The target is a bacterial protein of the glutaredoxin family: MQLQFILKLLHSGLMPDPRHVLLYTRKGCHLCEIVKESLVKLERRGLFRWQEVDVDADDQLRRQFTDEVPVVFIDGRKAFKYRMDEREFLRKLAI

The starting design is a minibinder of 94 residues: NIEDYEKIASAKEGNAEVEIWANESGTDVDLAFFVELNGEIFLVPFKMKLSKKQVKKLKKLMKKWAKELAKAKSEEELEEEFEKIFEELKELLQ

Structure prediction before any mutation:
Amino acid sequence: MQLQFILKLLHSGLMPDPRHVLLYTRKGCHLCEIVKESLVKLERRGLFRWQEVDVDADDQLRRQFTDEVPVVFIDGRKAFKYRMDEREFLRKLAI
Amino acid sequence: NIEDYEKIASAKEGNAEVEIWANESGTDVDLAFFVELNGEIFLVPFKMKLSKKQVKKLKKLMKKWAKELAKAKSEEELEEEFEKIFEELKELLQ
Repeated sequence: MQLQFILKLLHSGLMPDPRHVLLYTRKGCHLCEIVKESLVKLERRGLFRWQEVDVDADDQLRRQFTDEVPVVFIDGRKAFKYRMDEREFLRKLAI
Repeated sequence: NIEDYEKIASAKEGNAEVEIWANESGTDVDLAFFVELNGEIFLVPFKMKLSKKQVKKLKKLMKKWAKELAKAKSEEELEEEFEKIFEELKELLQ
């Protein structure tokens, strides 16, 4: 339903550029899976693109994040740590 | 950045709660409509360039829009109201 309106916004030139979200995770992290499920659900609204980054794939990331995952960044700014409320995510995404 | 946005209008009626936020920087205006209806959250952003005369008119429209959006009882009604808002925005930009 929102897709039809979003398509009109795209043709009008009134729509802002999609935001870019990074989710830092590690394998076996239950809280990380909960946040990922939220992002998968919300992604369908077409307001952002996102990718998952495994902190254990890089020694620098492992040192930087240690055991403090999940972490969500929106356009390079840290937005959430451990838990992500969907209402607040949408507010931070827009504003 | 949320610190640069100002909430211009809000309304609450029945199962709907509406907030409209704006960030004005020079001629650039960013709007964020934040609507909660029946436990579901809708975000509708707009980005545009407006003159000072158009911004003054926009602020009056936002107050009207918040009240109208708050009357929506379904996602279909909400979409219908946003279609009207979109047409009014196009008129404002002429």

The site on the target combines an N-terminal helix (Phe5, Lys8, Leu9), the loop after it (Leu14, Pro16), a second loop (Arg45, Leu47) and the C-terminal helix and tail (Arg87 to Ile95). The binder meets it mainly with its β-strands and second helix.

Every structure here, and every gain, loss or tie, is a computational estimate rather than a measurement. Each round mutates the working design, the best so far, and mutations are carried forward only if they improve on it.

## Round 1: Positions 34 and 36

The binder's third strand takes two mutations, phenylalanine 34 to methionine and glutamate 36 to glutamine. Phe34 rests against target Leu90 and Arg91, and Glu36 forms a salt bridge with target Arg87. Our model estimates that the pair diminishes binding. No reliable bound structure emerges, so either the lost ring or the lost charge could be responsible.

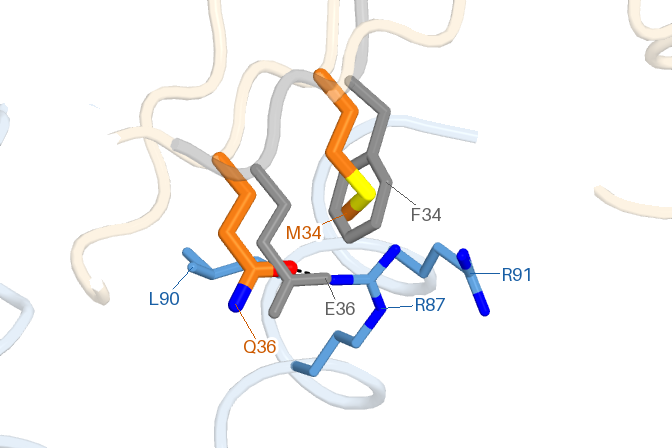
Phenylalanine 34 to methionine and glutamate 36 to glutamine, with old side chains gray, new ones orange, and target Arg87, Leu90 and Arg91 blue. Dashes in these pictures mark polar contacts in a single prediction; the text goes by what most predictions agree on, which may be fewer bonds.

## Round 2: Positions 19 and 34

This round changes glutamate 19 to methionine and phenylalanine 34 to leucine. Both original residues engage target Arg91, Glu19 by charge and Phe34 by packing. The predicted interaction loses strength against the working design. The variant cannot be placed with confidence, but disturbing both kinds of contact with one arginine is plausibly costly.

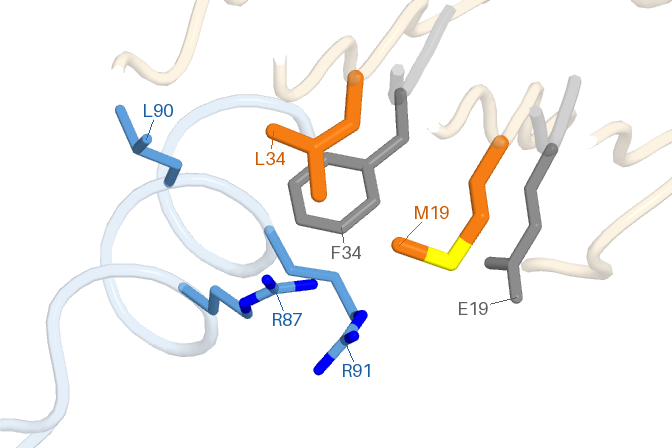
Glutamate 19 to methionine and phenylalanine 34 to leucine, beside target Arg87, Leu90 and Arg91.

## Round 3: Positions 5 and 45

The mutations are tyrosine 5 to methionine and proline 45 to lysine. Tyr5, in a loop, hydrogen-bonds to the backbone of target Ala94 and touches Ile95; Pro45, on the fourth strand, lies against target Pro16 and Leu47. With both in place, the binder is predicted to underperform the working design. Its position is uncertain, though a charged lysine probably suits that nonpolar patch poorly, and methionine lacks tyrosine's hydroxyl.

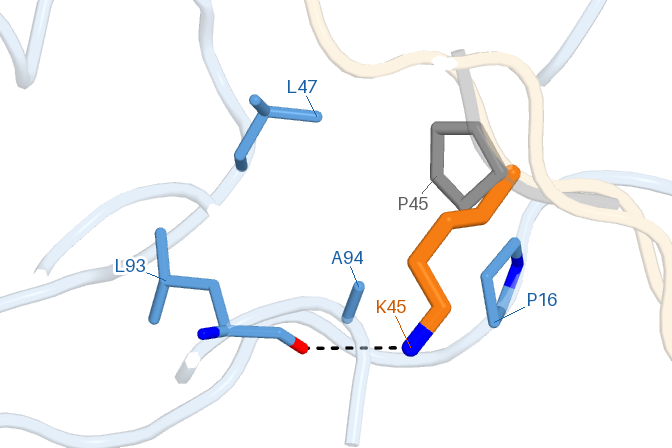
Proline 45 to lysine, with target Pro16, Leu47, Leu93 and Ala94.

## Round 4: Positions 34 and 42

Phenylalanine 34 to leucine is now paired with phenylalanine 42 to leucine. Phe34 covers target Leu90 and Arg91, whereas Phe42, on the fourth strand, only grazes target Arg45. The model estimates weaker binding and offers no dependable complex. Every variant lacking Phe34 has fared worse, which suggests that its flat ring matters, although none changes it alone.

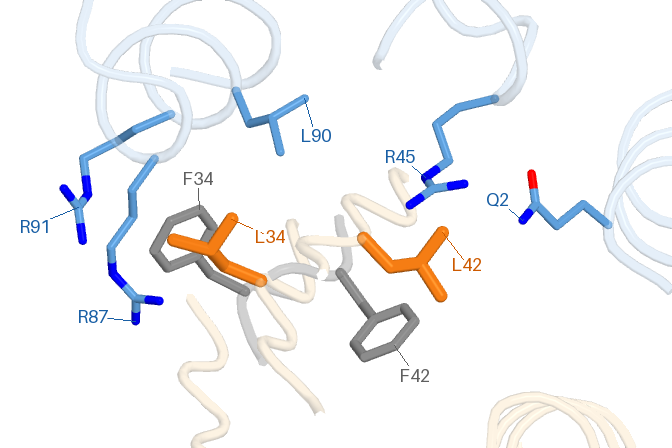
Phenylalanines 34 and 42 to leucine, with target Gln2, Arg45, Arg87, Leu90 and Arg91.

## Round 5: Position 36

Mutating glutamate 36 to aspartate shortens the side chain that pairs with target Arg87. The computed interaction keeps the strength of the working design. Asp36 makes the same salt bridge, probably because the flexible arginine accommodates its shorter reach. Glu36 stays.

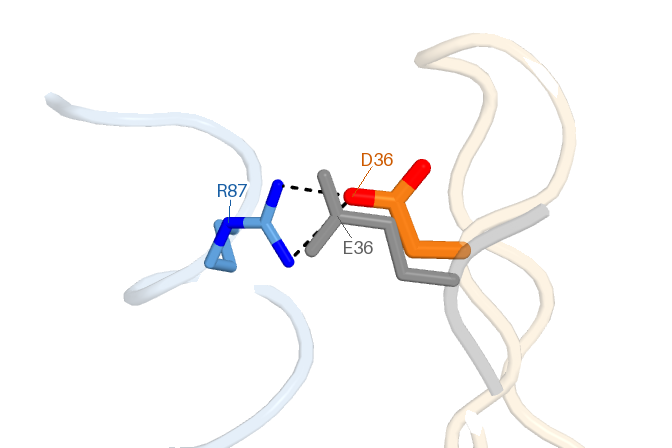
Glutamate 36 to aspartate, with target Arg87.

## Round 6: Position 75

In the binder's second helix, glutamate 75 to tryptophan replaces a residue touching target Met1. With tryptophan in place, the binder is expected to match the working design. Trp75 finds no lasting partner, and binder Leu43 loses contact with target Leu90. The large ring apparently adds nothing at this edge of the site.

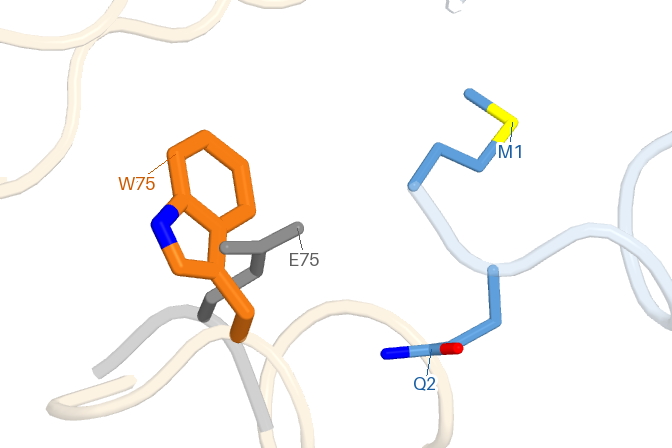
Glutamate 75 to tryptophan, near target Met1 and Gln2.

## Round 7: Positions 40 and 93

The binder changes are glutamate 40 to aspartate and leucine 93 to methionine. Glu40, on the fourth strand, forms a salt bridge with target Arg45, and the leucine, in the second helix, meets target Leu14. Our model estimates that these conservative mutations reduce binding. Without a trustworthy structure, shorter reach and altered packing remain equally possible causes.

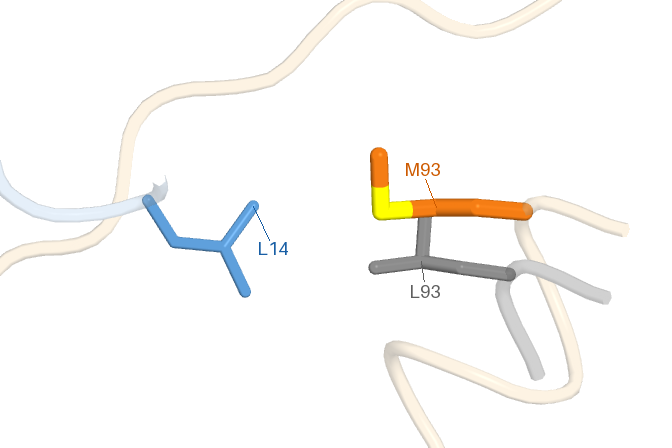
Binder leucine 93 to methionine, beside target Leu14.

## Round 8: Position 86

Phenylalanine 86 to leucine alters a second-helix residue that spans target Phe5, Lys8, Leu9, Ser12 and Leu14. The modelled interaction gains strength over the working design, and Leu86 is carried forward. Leucine itself touches only target Ser12, but binder Glu79 now reaches target Phe5, binder Leu89 meets target Leu14, and binder Leu43 meets target Leu93. A smaller hydrophobic side chain may let the whole helix settle more comfortably.

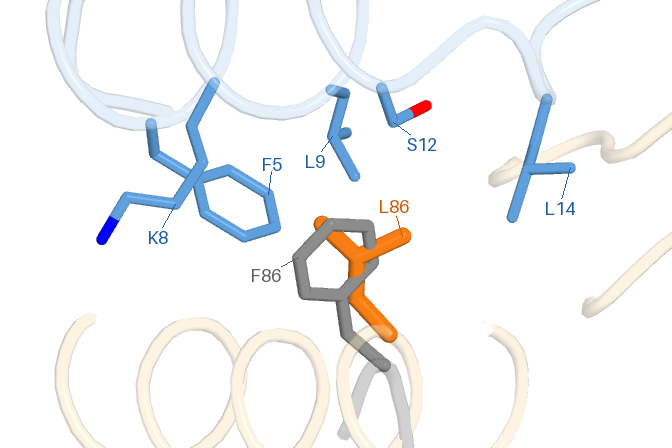
Phenylalanine 86 to leucine, with target Phe5, Lys8, Leu9, Ser12 and Leu14.

## Round 9: Positions 75 and 89

The same helix receives glutamate 75 to lysine and leucine 89 to tyrosine. Glu75 touches target Met1 and hydrogen-bonds to its backbone, while Leu89 contacts target Leu14. With these mutations, the binder matches the working design in the prediction. Lys75 lies along target Met1 and Leu3 and bonds to the Gln2 backbone, and Tyr89 retains target Leu14. Contacts gained and lost elsewhere may cancel out.

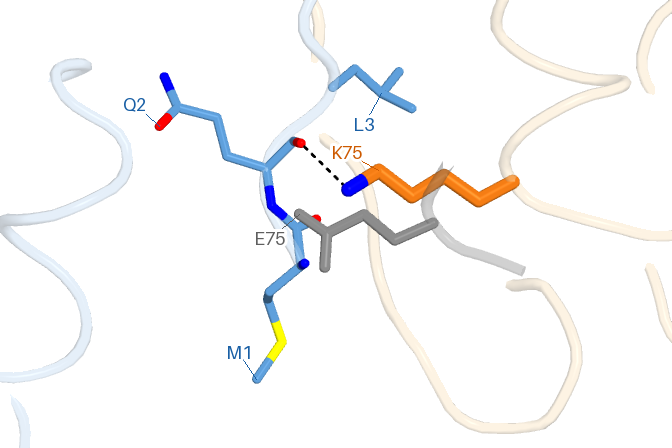
Glutamate 75 to lysine, with target Met1, Gln2 and Leu3.

## Round 10: Positions 43 and 82

Here the mutations are leucine 43 to proline, on the fourth strand, and phenylalanine 82 to leucine, in the second helix. Leu43 contacts the target's Leu47, Leu90, Leu93 and Ala94, and Phe82 contacts target Phe5. Our model estimates that the pair boosts binding, so both enter the working design.

Pro43 retains target Leu47 and Leu90, and Leu82 retains target Phe5. Binder Glu17 gains a salt bridge to target Arg91 and binder Pro45 reaches target Ala94, although the binder's N-terminal loop leaves target Ile95. Less bulk may again improve the fit, but neither mutation can be credited alone.

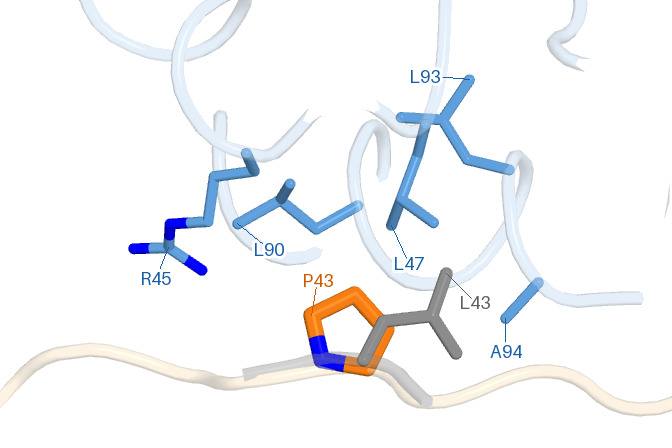
Leucine 43 to proline, with target Arg45, Leu47, Leu90, Leu93 and Ala94.

## Round 11: Positions 36 and 46

Glutamate 36 to alanine comes with phenylalanine 46 to isoleucine. Glu36 pairs with target Arg87, and Phe46, on the fourth strand, sits against target Leu9 and Leu14. The predicted interaction loses a great deal of strength against the working design. No convincing pose is found; the loss of a polar partner for the arginine, of aromatic packing, or of both could be the cause.

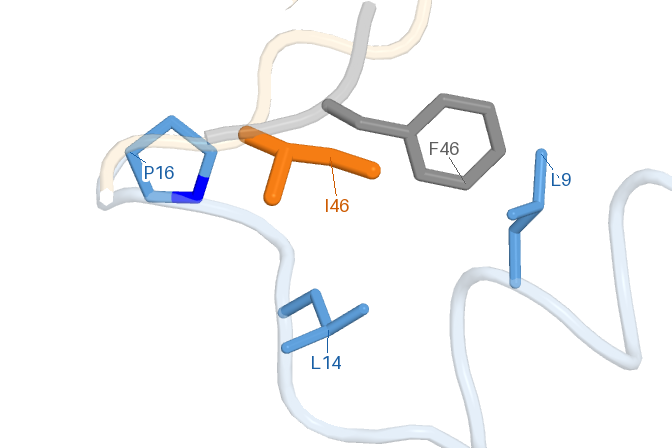
Phenylalanine 46 to isoleucine, with target Leu9, Leu14 and Pro16.

## Round 12: Positions 17 and 41

This round changes glutamate 17 to arginine and isoleucine 41 to proline. Glu17, on the second strand, pairs with target Arg91. Ile41, on the fourth, makes a backbone hydrogen bond to target Arg45 and leans on target Arg87 and Leu90. With both in place, the binder is predicted to fall far below the working design, and its placement is unresolved. Arg17 may repel the target arginine, while proline, lacking an amide hydrogen, may disrupt backbone bonding here.

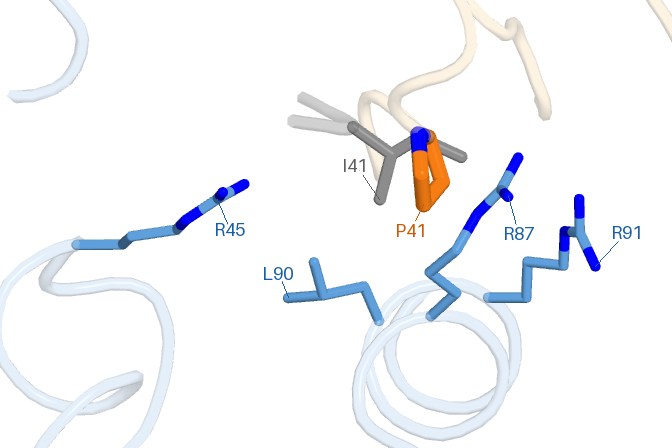
Isoleucine 41 to proline, with target Arg45, Arg87, Leu90 and Arg91.

## Round 13: Positions 2 and 82

The mutations are isoleucine 2 to valine and leucine 82 to methionine. Ile2, in the N-terminal loop, now touches target Arg77 and makes a backbone hydrogen bond to it; Leu82 contacts target Phe5. Our model estimates sharply diminished binding. Val2 has no persistent contact, whereas Met82 still meets target Phe5. Release of the loop may contribute, but the contacts do not explain so large a loss.

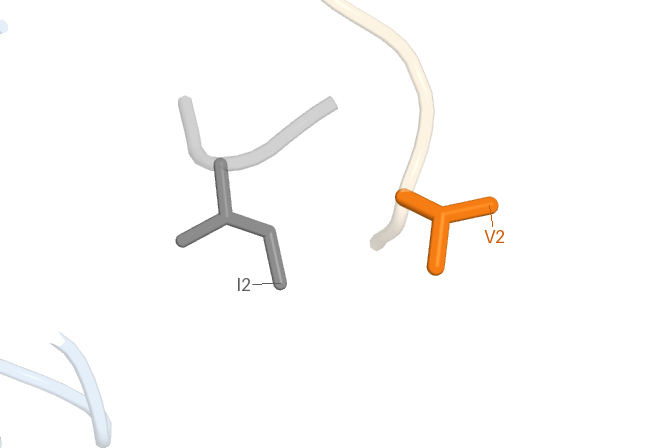
Isoleucine 2 to valine, with the old binder laid onto the new pose and no target residue near enough to draw.

## Round 14: Positions 36 and 40

Glutamate 36 to leucine and glutamate 40 to arginine replace the salt-bridge partners of target Arg87 and Arg45, respectively. The computed interaction is far weaker than that of the working design. The geometry is uncertain, but removing two negative charges and adding a positive one beside these arginines probably turns attraction into repulsion.

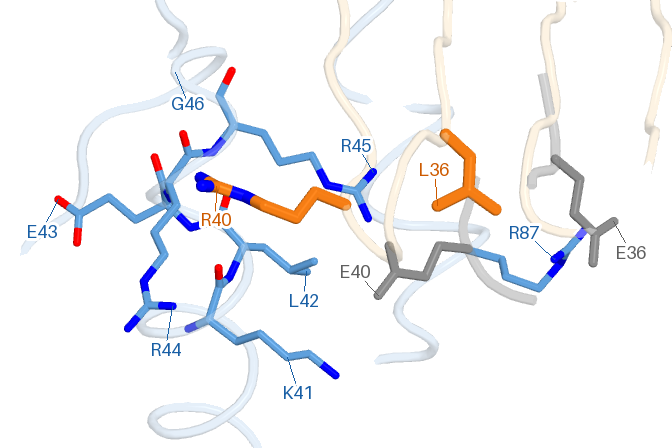
Glutamate 36 to leucine and glutamate 40 to arginine, laid onto the earlier design's pose near target Lys41 to Gly46 and Arg87.

## Round 15: Position 47

Binder lysine 47 to phenylalanine alters a fourth-strand residue that touches target Pro16 and bonds, backbone to backbone, with target Leu14. With phenylalanine in place, the binder is predicted to equal the working design. Both contacts survive, presumably because they depend little on side-chain identity.

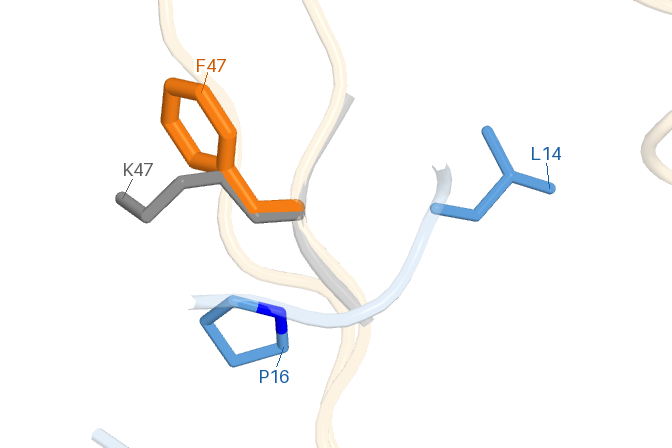
Lysine 47 to phenylalanine, with target Leu14 and Pro16.

## Round 16: Positions 41 and 47

The fourth strand takes isoleucine 41 to leucine and lysine 47 to arginine. Ile41 engages target Arg45, Arg87 and Leu90, and Lys47 engages target Leu14 and Pro16. Our model estimates stronger binding, and both mutations are kept.

Those contacts persist, and Leu41 also reaches target Arg91. The binder's N-terminal loop regains target Ile95 and binder Asn1 bonds to target Arg77, while the salt bridge from binder Glu17 is among the contacts lost. Leucine's branch, farther from the backbone, may fit the target helix better, though Arg47 could also contribute.

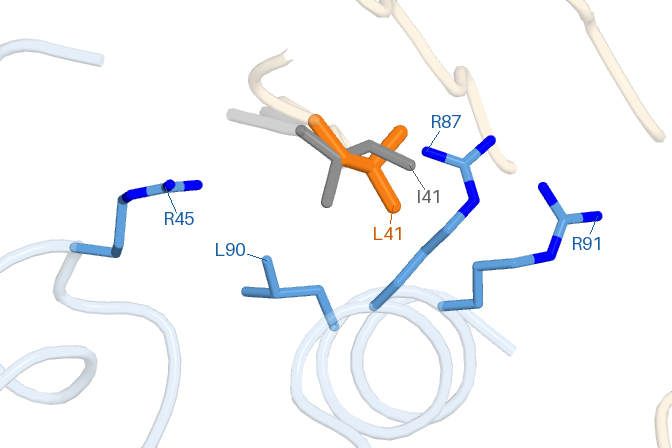
Isoleucine 41 to leucine, with target Arg45, Arg87, Leu90 and Arg91.

## Round 17: Position 83

Glutamate 83 to asparagine changes a second-helix residue that lies against target Phe5 and Lys8 and forms a salt bridge with the lysine. The predicted interaction gains strength over the working design, so Asn83 is adopted. It still touches target Phe5 and now hydrogen-bonds to Lys8. A short, neutral amide may be cheaper to bury beside the aromatic ring than a carboxylate.

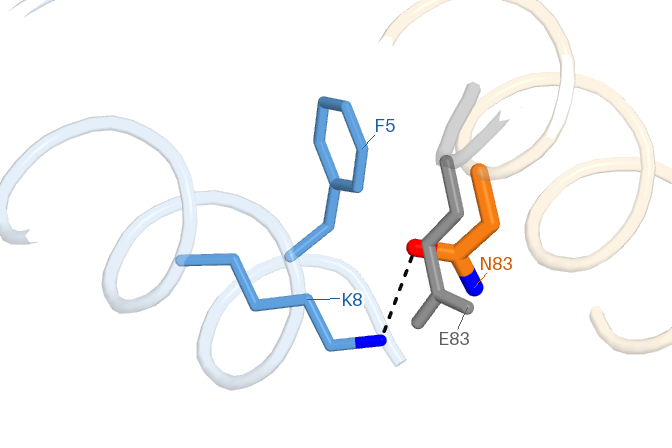
Glutamate 83 to asparagine, with target Phe5 and Lys8.

## Round 18: Position 36

Glutamate 36 to glutamine, now made alone, neutralizes the partner of target Arg87. With glutamine in place, the binder is expected to match the working design, which retains Glu36. A hydrogen bond replaces the salt bridge and appears to suffice. This points toward the loss of Phe34 as the problem in round 1, although the surrounding sequence has since changed.

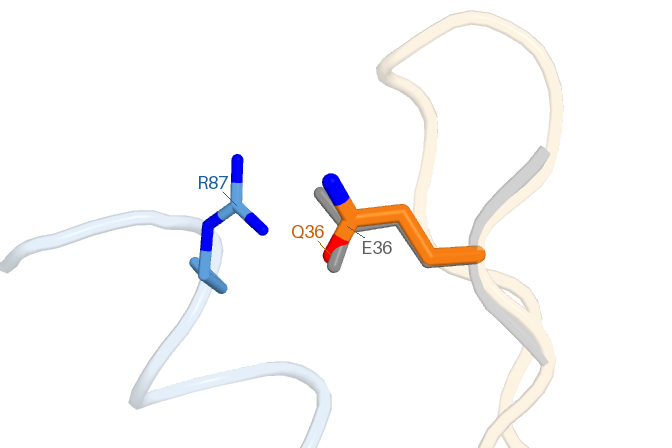
Glutamate 36 to glutamine, with target Arg87.

## Round 19: Positions 43 and 45

The mutations are proline 43 to valine and proline 45 to leucine. Pro43 touches target Leu47 and Leu90 and makes a backbone hydrogen bond to target Gln2; Pro45 sits among target Met15, Pro16, Leu47 and Ala94. Our model estimates that the pair diminishes binding. Most packing remains, but Val43 loses the hydrogen bond, Leu45 loses target Met15, and binder Glu19 parts from target Arg91. The compact, rigid prolines may hold the strand in a shape that suits this surface.

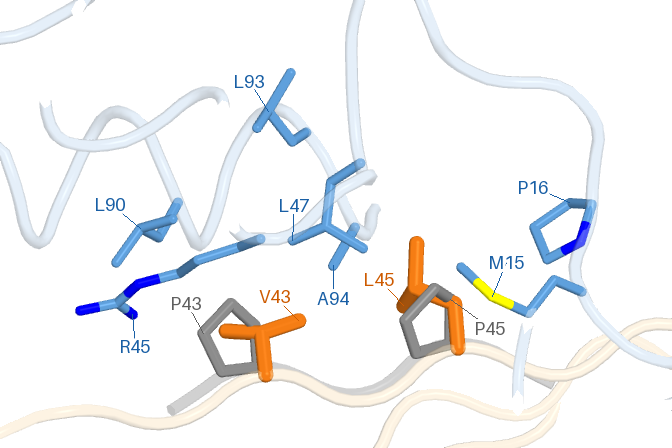
Proline 43 to valine and proline 45 to leucine, with target residues including Met15, Pro16, Leu47, Leu90 and Ala94.

## The resulting design

The best design, reached in round 17, is predicted to bind far better than the start: NIEDYEKIASAKEGNAEVEIWANESGTDVDLAFFVELNGELFPVPFRMKLSKKQVKKLKKLMKKWAKELAKAKSEEELEEELNKILEELKELLQ

It carries the new residues Leu41, Pro43, Arg47, Leu82, Asn83 and Leu86, and its interface is modelled with confidence.

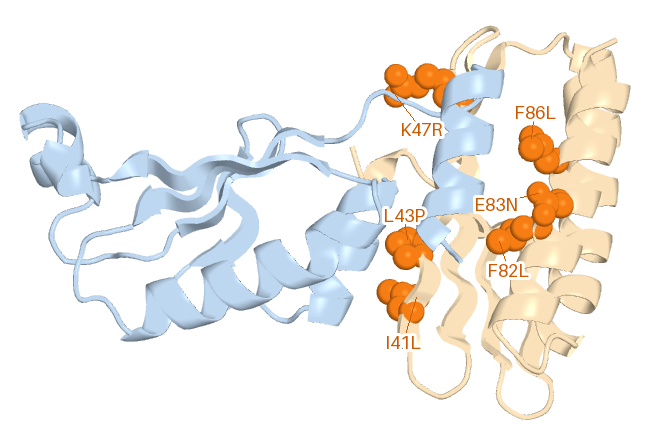
The final complex, with the target pale blue, the binder pale orange and side chains that differ from the start as orange spheres.

## What this target asks of a binder

The predictions favor a fourth strand fastened by backbone hydrogen bonds from binder positions 41, 43 and 47 to target Arg45, Gln2 and Leu14. Along it they favor leucine at 41, prolines at 43 and 45, and phenylalanine at 46, with another phenylalanine at 34 against the target's C-terminal helix. These side-chain preferences rest on paired mutations and are therefore tentative. Positions 47 and 75 tolerate quite different residues.

Around this nonpolar core, the favored design offers glutamates at 19 and 40 to target Arg91 and Arg45, while an acid or glutamine at 36 serves target Arg87. Facing the target's N-terminal helix, modest size is preferred: leucine at 86 and neutral asparagine at 83 each improve predicted binding on their own, and leucine at 82 belongs to an improving pair.

The predictions argue against nonpolar or positive replacements for the acids facing the target's arginines, proline at 41, lysine at 45, and removal of the rings at 34 and 46. They also counsel care at 2 and 82, where two mild substitutions together bring a large computed loss.